The binder covers a largely helical face of an acyl carrier protein from Actinomycetes, where nonpolar side chains lie among acidic ones and loops border the helices. It is a 69-residue minibinder that meets this surface with its second and third helices and the loop between them.

Target sequence: MPENTDTLTIEQIRDWFTERVAFYLERPQSEVDPDAKLVEIGLDSVYALTICGDIEDHFGFDVEPTVTWDHPTVNAMARYLHTEITAGR

Starting binder sequence: SREEILRLVAESSEAVEAYIEAKGLEFLRGLVREIFSMVAEAVREDPRITREEVERIYEYFLRYVKRHN

Here is the predicted structure of the unmutated complex.
């Protein structure tokens, strides 16, 4: 049960995910367009899969290996993760 | 070193598939094969991909498969 994430806002989740994307792209967070598809801004499939592990480690809930294809932008991912975290899974 | 990383991808795939077979989780075999095939192709195409990144993917997928027991 994720103790420290029960009240996270969608903005906090988006900022965290933006930082992870920026880290793998080796770019400043300000250059990550939150509505651009991750594959189109250069996030390859290896790093997309590595992010699945980062999500599980940080938020403490399980994600499918396809999550970055199903929610392919920073904004889409933030909404999805916020929904899952607030649903108490 | 690239050959070594590709060998690690193959070994990781084989280990996850062996677990799937041992636990009767064959419905996951297609997904696992597809994903590790994509990882191998990425390793061939992107010289920045490291052994450590492949190890993290292996650990993630082993956790993912184990949750289906």
């Amino acid at each position: 049960m994720p103790e420290n994430t029960d009240t996270l806002t969608i903005e906090q989740i988006r900022d965290w995910f933006t930082e992870r994307v920026a880290f793998y792209l080796e770019r400043p967070q300000s250059e990550v367009d939150p509505d651009a598809k991750l594959v189109e801004i250069g996030l390859d499939s290896v790093y997309a899969l590595t992010i699945c592990g980062d999500i599980e480690d940080h938020f403490g809930f399980d994600v499918e290996p396809t999550v970055t294809w199903d929610h392919p932008t920073v904004n889409a991912m933030a909404r999805y993760l916020h929904t899952e975290i607030t649903a108490g899974r | 070193s690239r050959e070594e990383i590709l060998r690690l991808v193959a070994e990781s795939s084989e280990a996850v598939e062996a677990y799937i077979e041992a636990k009767g989780l064959e419905f996951l075999r297609g997904l696992v094969r597809e994903i590790f095939s994509m990882v191998a192709e990425a390793v061939r195409e992107d010289p920045r991909i490291t052994r450590e990144e492949v190890e993290r993917i292996y650990e993630y997928f082993l956790r993912y498969v184990k949750r289906h027991n």

All structures and effects described here are a model's predictions, unverified by experiment. Each mutant carries one replacement in the binder and is compared with the baseline, meaning the best design so far.

Q: Is binding to the target predicted to be lower or higher after D46->H?

A: Neither; it is essentially the same. In the binder's loop, D46 sits close to the like charge of the target's D44. Histidine removes that pairing but only grazes D44, and the binder's Y60 picks up a contact with the target's G53. The apparent repulsion seems to cost little, and D46 stays.

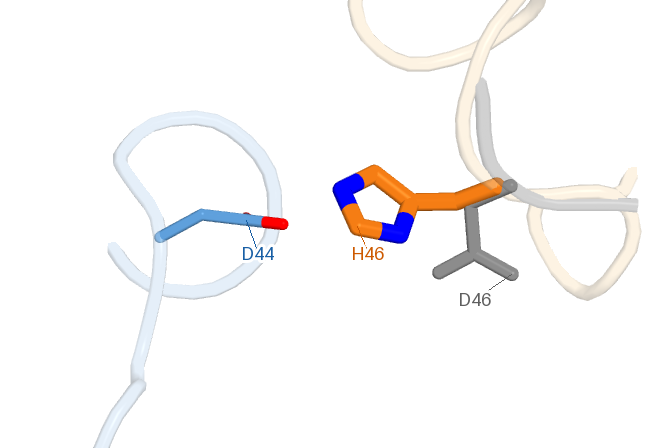
D46->H beside the target's D44, with the old binder laid onto the new pose, the old side chain in gray, the new one in orange and the target's residue in blue. In every panel, a dashed line is a polar contact in that particular model; the text counts only contacts that most of the models share.

Q: Assuming the I57->V mutant were built, would it beat the baseline at binding the target?

A: Most likely yes, by prediction. On the binder's third helix, valine rests against the target's V46 and L49 just as isoleucine does, while the binder's M38 gains a backbone hydrogen bond to the target's S45. A side chain one carbon smaller may let the surfaces settle together without sacrificing nonpolar contact. V57 joins the baseline.

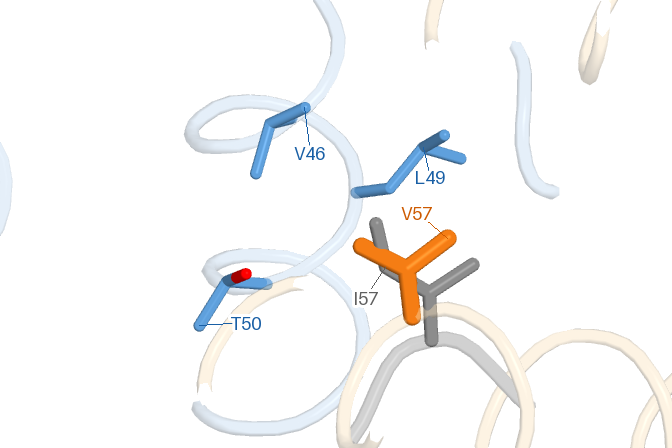
I57->V with the target's V46, L49 and T50.

Q: What's R67->Y likely to do to binding?

A: It is predicted to diminish it greatly. Near the end of the binder's third helix, R67 forms salt bridges with the target's E56 and D62, lies against D62 and hydrogen-bonds to the backbone of V63. Tyrosine finds no lasting contact, probably because an uncharged ring is a poor match for this acidic patch. The baseline keeps R67.

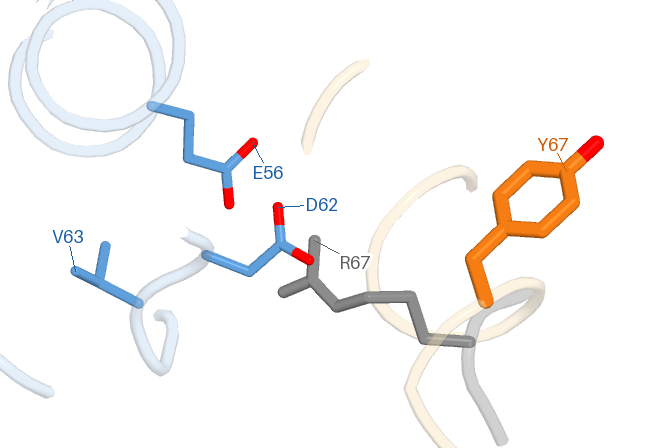
R67->Y with the target's E56, D62 and V63.

Q: Suppose someone swapped in R48->W. Would that be an upgrade for binding?

A: No, the prediction is more of a wash. The binder's loop residue R48 leans on the target's Y47, whereas tryptophan hardly reaches it. The large ring adds no real packing, and the weakened contact appears to matter little. R48 remains.

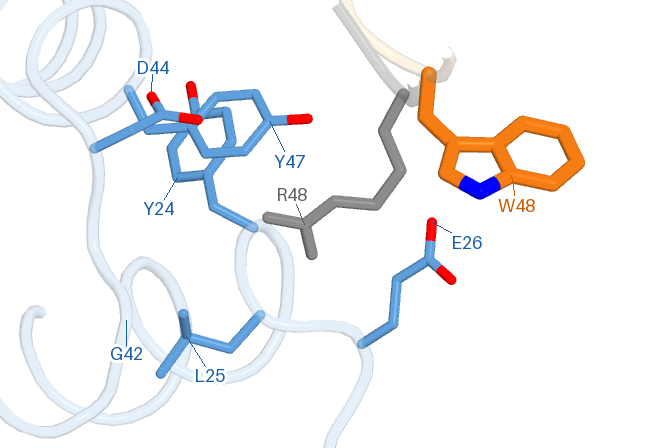
R48->W with target residues including L25, E26 and Y47.

Q: Is modelled binding lower or higher after I49->F?

A: Lower. I49, in the binder's loop, sits against the target's V46, and phenylalanine extends that contact to Y47. However, the binder's M38 loses its hydrogen bond to the target's S45 and its packing on W69, and the binder's E53 leaves the target's Y47. The ring probably makes room for itself at its neighbors' expense, and it is not kept.

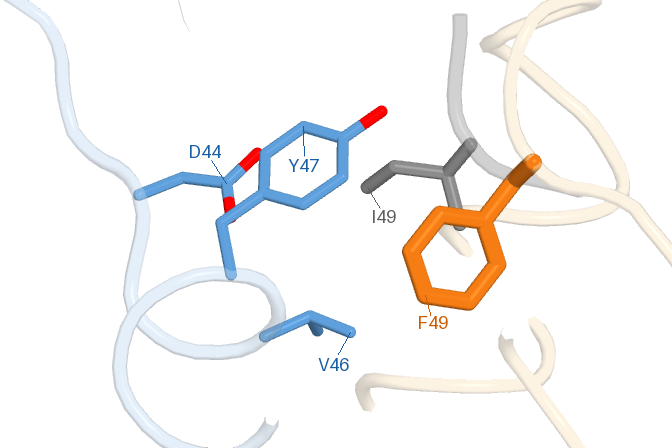
I49->F with the target's D44, V46 and Y47.

Q: If the R67->S mutant were built, would it outdo the baseline?

A: Probably not; its predicted binding falls short. Serine holds no steady contact, giving up arginine's links to the target's E56, D62 and V63. Since a small polar residue and an aromatic one both do worse here, the position seems to need arginine's charge and reach. R67 stays.

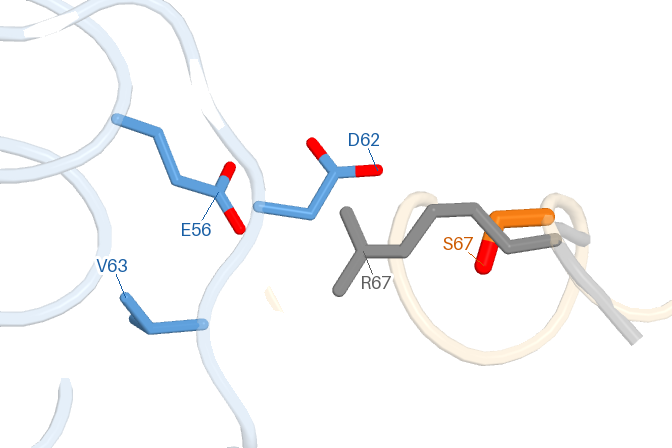
R67->S with the target's E56, D62 and V63.

Q: What's I49->W likely to do to binding?

A: A large drop is expected. Tryptophan retains isoleucine's contact with the target's V46 and adds both packing and a hydrogen bond to Y47. The binder's D46 also loses its proximity to the target's D44. Yet, as with phenylalanine, the binder's M38 loses its hydrogen bond to the target's S45 and its contact with W69. Bulk in this loop apparently disturbs more than its local gains repay, so I49 remains.

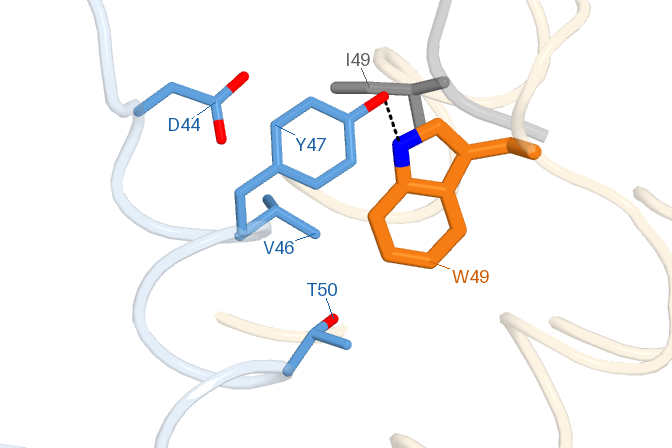
I49->W with the target's D44, V46, Y47 and T50.

Q: Suppose someone made the replacement E53->H. Would that be an upgrade?

A: Yes, a predicted upgrade in binding. At this spot on the binder's third helix, glutamate and histidine both touch the target's Y47, but with histidine the binder's I49 reaches Y47 too. A mostly neutral ring may suit a tyrosine on an acidic surface better than a carboxylate does. H53 is carried forward.

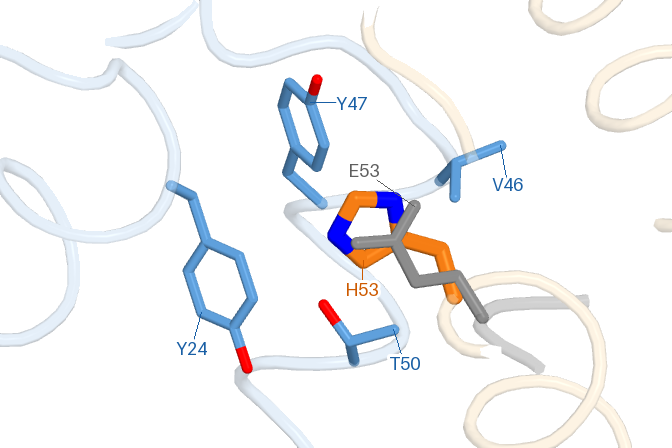
E53->H with the target's Y24, V46, Y47 and T50.

Q: Does computed binding go down or up with I35->L?

A: Up. From the binder's second helix, isoleucine touches only the target's L49, while leucine also meets P65 and W69. Elsewhere, the binder's H53 gains packing on the target's V46, its R63 does so on the target's E56, and its F61 moves from the target's P65 to L49. Leucine is the same size but branches farther from the backbone, which likely helps it span this nonpolar patch. L35 enters the baseline.

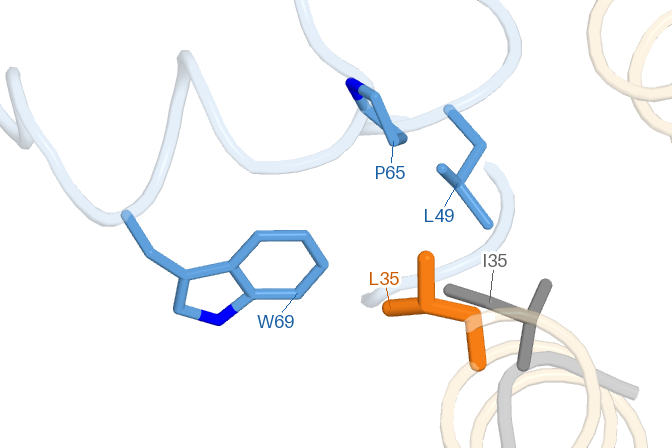
I35->L with the target's L49, P65 and W69.

Q: Assuming the R63->E mutant were made, would it bind better than the baseline?

A: Probably not; it is predicted to fall far short. On the binder's third helix, R63 lies against the target's E56 and forms salt bridges with E56 and D57. Glutamate makes no stable contact, presumably because those acids repel it. The binder's Y60 also loses the target's G53, and its R67 loses the hydrogen bond to the target's V63. R63 is retained.

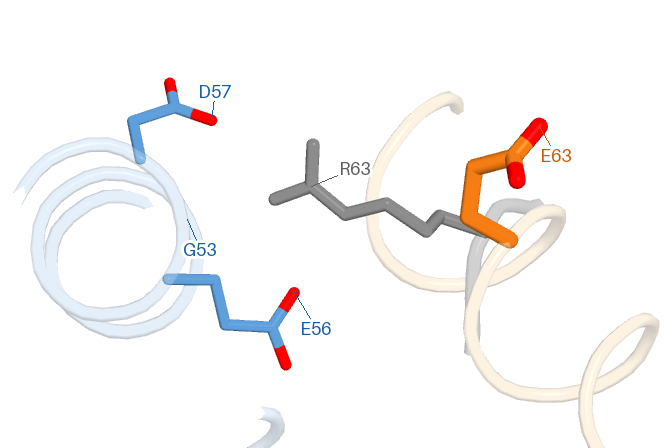
R63->E with the target's G53, E56 and D57.

Q: What's R56->K likely to do to binding?

A: Next to nothing, in the model. R56, on the binder's third helix, rests on the target's T50 and pairs with D54 and D57. Lysine preserves the T50 contact and the D54 salt bridge but drops D57. A long, positive side chain of either kind seems to suffice, and the baseline keeps R56.

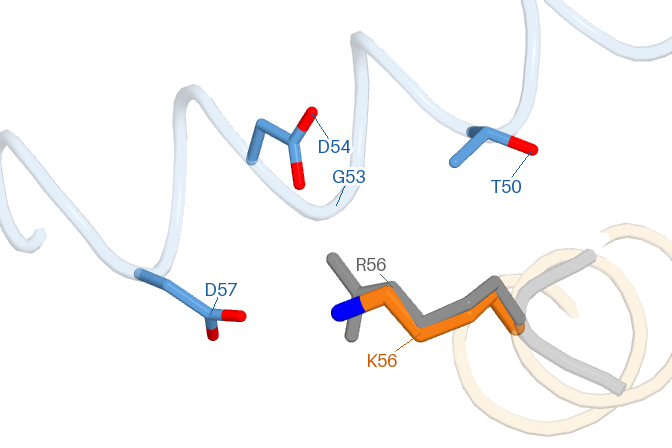
R56->K with the target's T50, G53, D54 and D57.

Q: Suppose someone swapped in D46->R. Would binding benefit?

A: No, it is a predicted downgrade. Arginine could in principle pair with the target's D44, which aspartate faces with a like charge, but it scarcely touches it. Meanwhile, the binder's R48 loses a hydrogen bond to the backbone of the target's L25, and its I49 and R63 lose packing on the target's Y47 and E56, respectively. With histidine no help either, relieving the like charge seems to offer little, and arginine may also unsettle the loop. D46 stays.

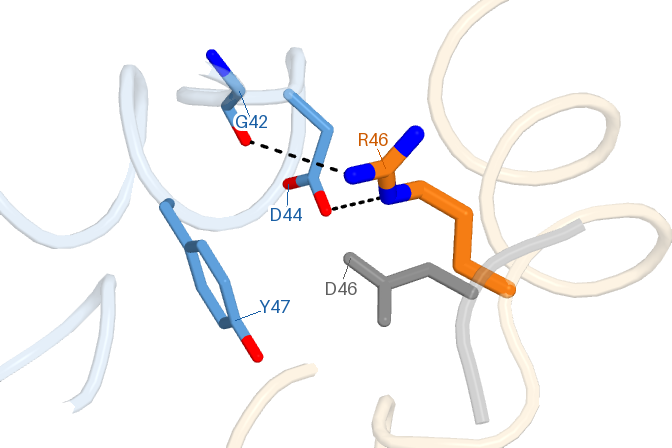
D46->R with the target's G42, D44 and Y47.

Q: Is binding expected to be lower or higher after A42->M?

A: Lower. A42, on the binder's second helix, sits against the target's D44, and methionine reaches on to V46. The binder's H53 and V57 both lose their contact with that valine, and its M38 loses the hydrogen bond to the target's S45. The longer side chain appears to crowd a site that is already well covered. A42 remains.

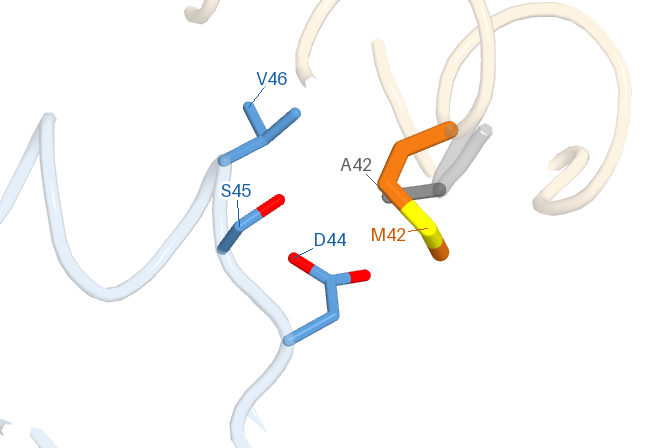
A42->M with the target's D44, S45 and V46.

Q: If the H53->T mutant were built, would it beat the baseline?

A: Probably not; its computed binding is weaker. Histidine spans the target's V46 and Y47, while threonine touches only Y47. The binder's R48 also stops packing on that tyrosine, its R56 loses the salt bridge to the target's D57, and its A42 shifts from the target's D44 to V46. Histidine outperforms both glutamate and threonine, which suggests that its flat ring fits this spot. H53 stays.

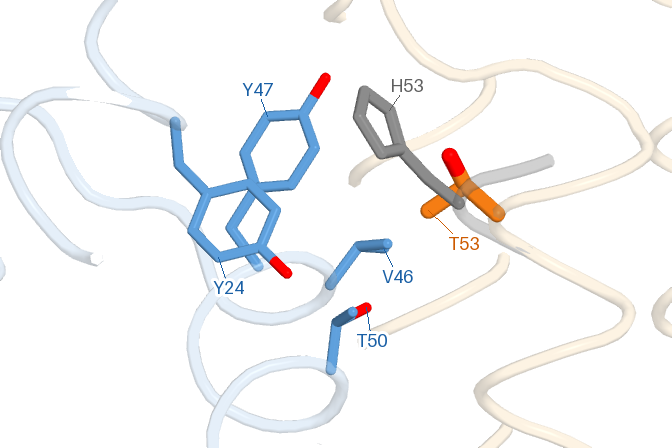
H53->T with the target's Y24, V46, Y47 and T50.

Q: What's Y60->H likely to do to binding?

A: It is predicted to weaken it sharply. Y60, midway along the binder's third helix, nestles among the target's C52, G53, E56 and P65 and hydrogen-bonds to the backbone of V63. Histidine bonds to E56 instead and loses G53. Other packing rearranges too, with the binder's L35 and V57 leaving the target's W69 and V46, respectively. The smaller ring probably cannot both fill the site and reach that backbone. Y60 is kept.

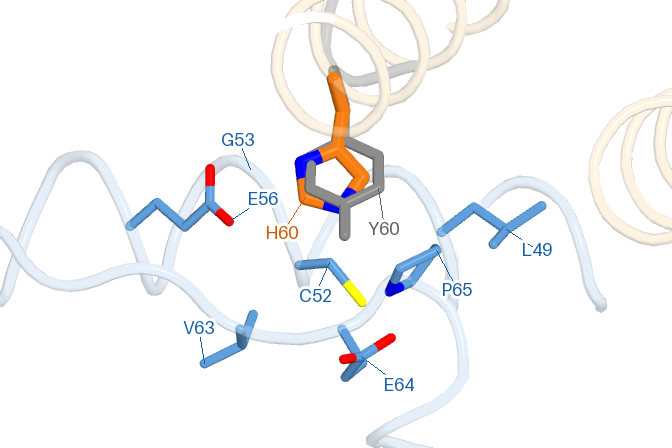
Y60->H with target residues including C52, G53, E56, V63 and P65.

Q: Suppose someone swapped in F61->L. Would that be an upgrade for binding?

A: Yes, the model predicts an upgrade. On the binder's third helix, leucine touches the target's L49 just as phenylalanine does, and the only other difference is that the binder's R63 no longer packs against the target's E56. The contacts do not explain the gain. L61 joins the baseline.

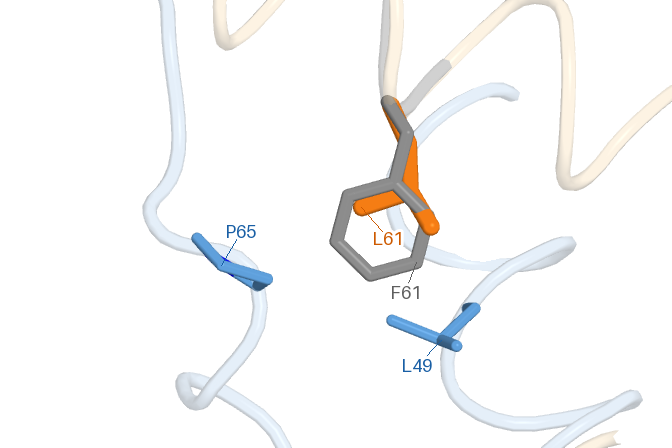
F61->L with the target's L49 and P65.

The best design overall carries I35->L, E53->H, I57->V and F61->L. It is predicted to bind far better than the starting design, and its interface is modelled with confidence.

Final binder sequence: SREEILRLVAESSEAVEAYIEAKGLEFLRGLVRELFSMVAEAVREDPRITREHVERVYEYLLRYVKRHN

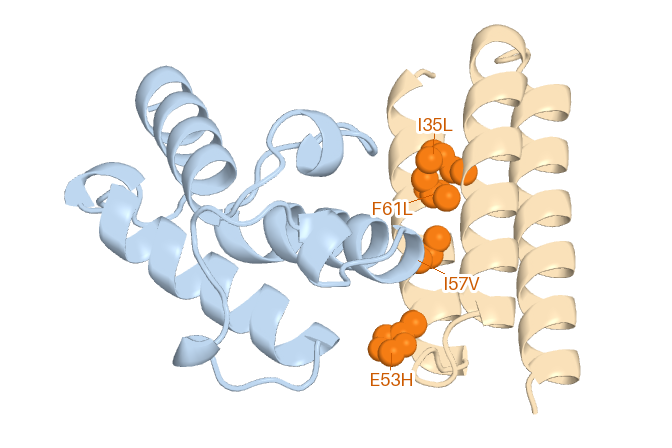
The whole final complex, with the target in pale blue, the binder in pale orange and the side chains that differ from the start as orange spheres.

Against the target's nonpolar V46, L49, P65 and W69, the predictions favor moderately sized nonpolar side chains: the binder's L35, M38, V39, I49, V57 and L61. They also favor histidine at binder position 53, beside the target's V46 and Y47, and tyrosine at position 60, where it packs between the target's C52 and P65 and reaches the backbone of V63.

Against the target's acidic D54, E56, D57 and D62, they favor long, positive side chains, with arginine at binder positions 63 and 67 and either arginine or lysine at 56.

The predictions argue against reversing the charge at binder position 63, removing it at 67, or shrinking the ring at 60. They also disfavor large aromatics at 49, methionine at 42 and arginine at 46, where added bulk comes with lost contacts elsewhere in the interface.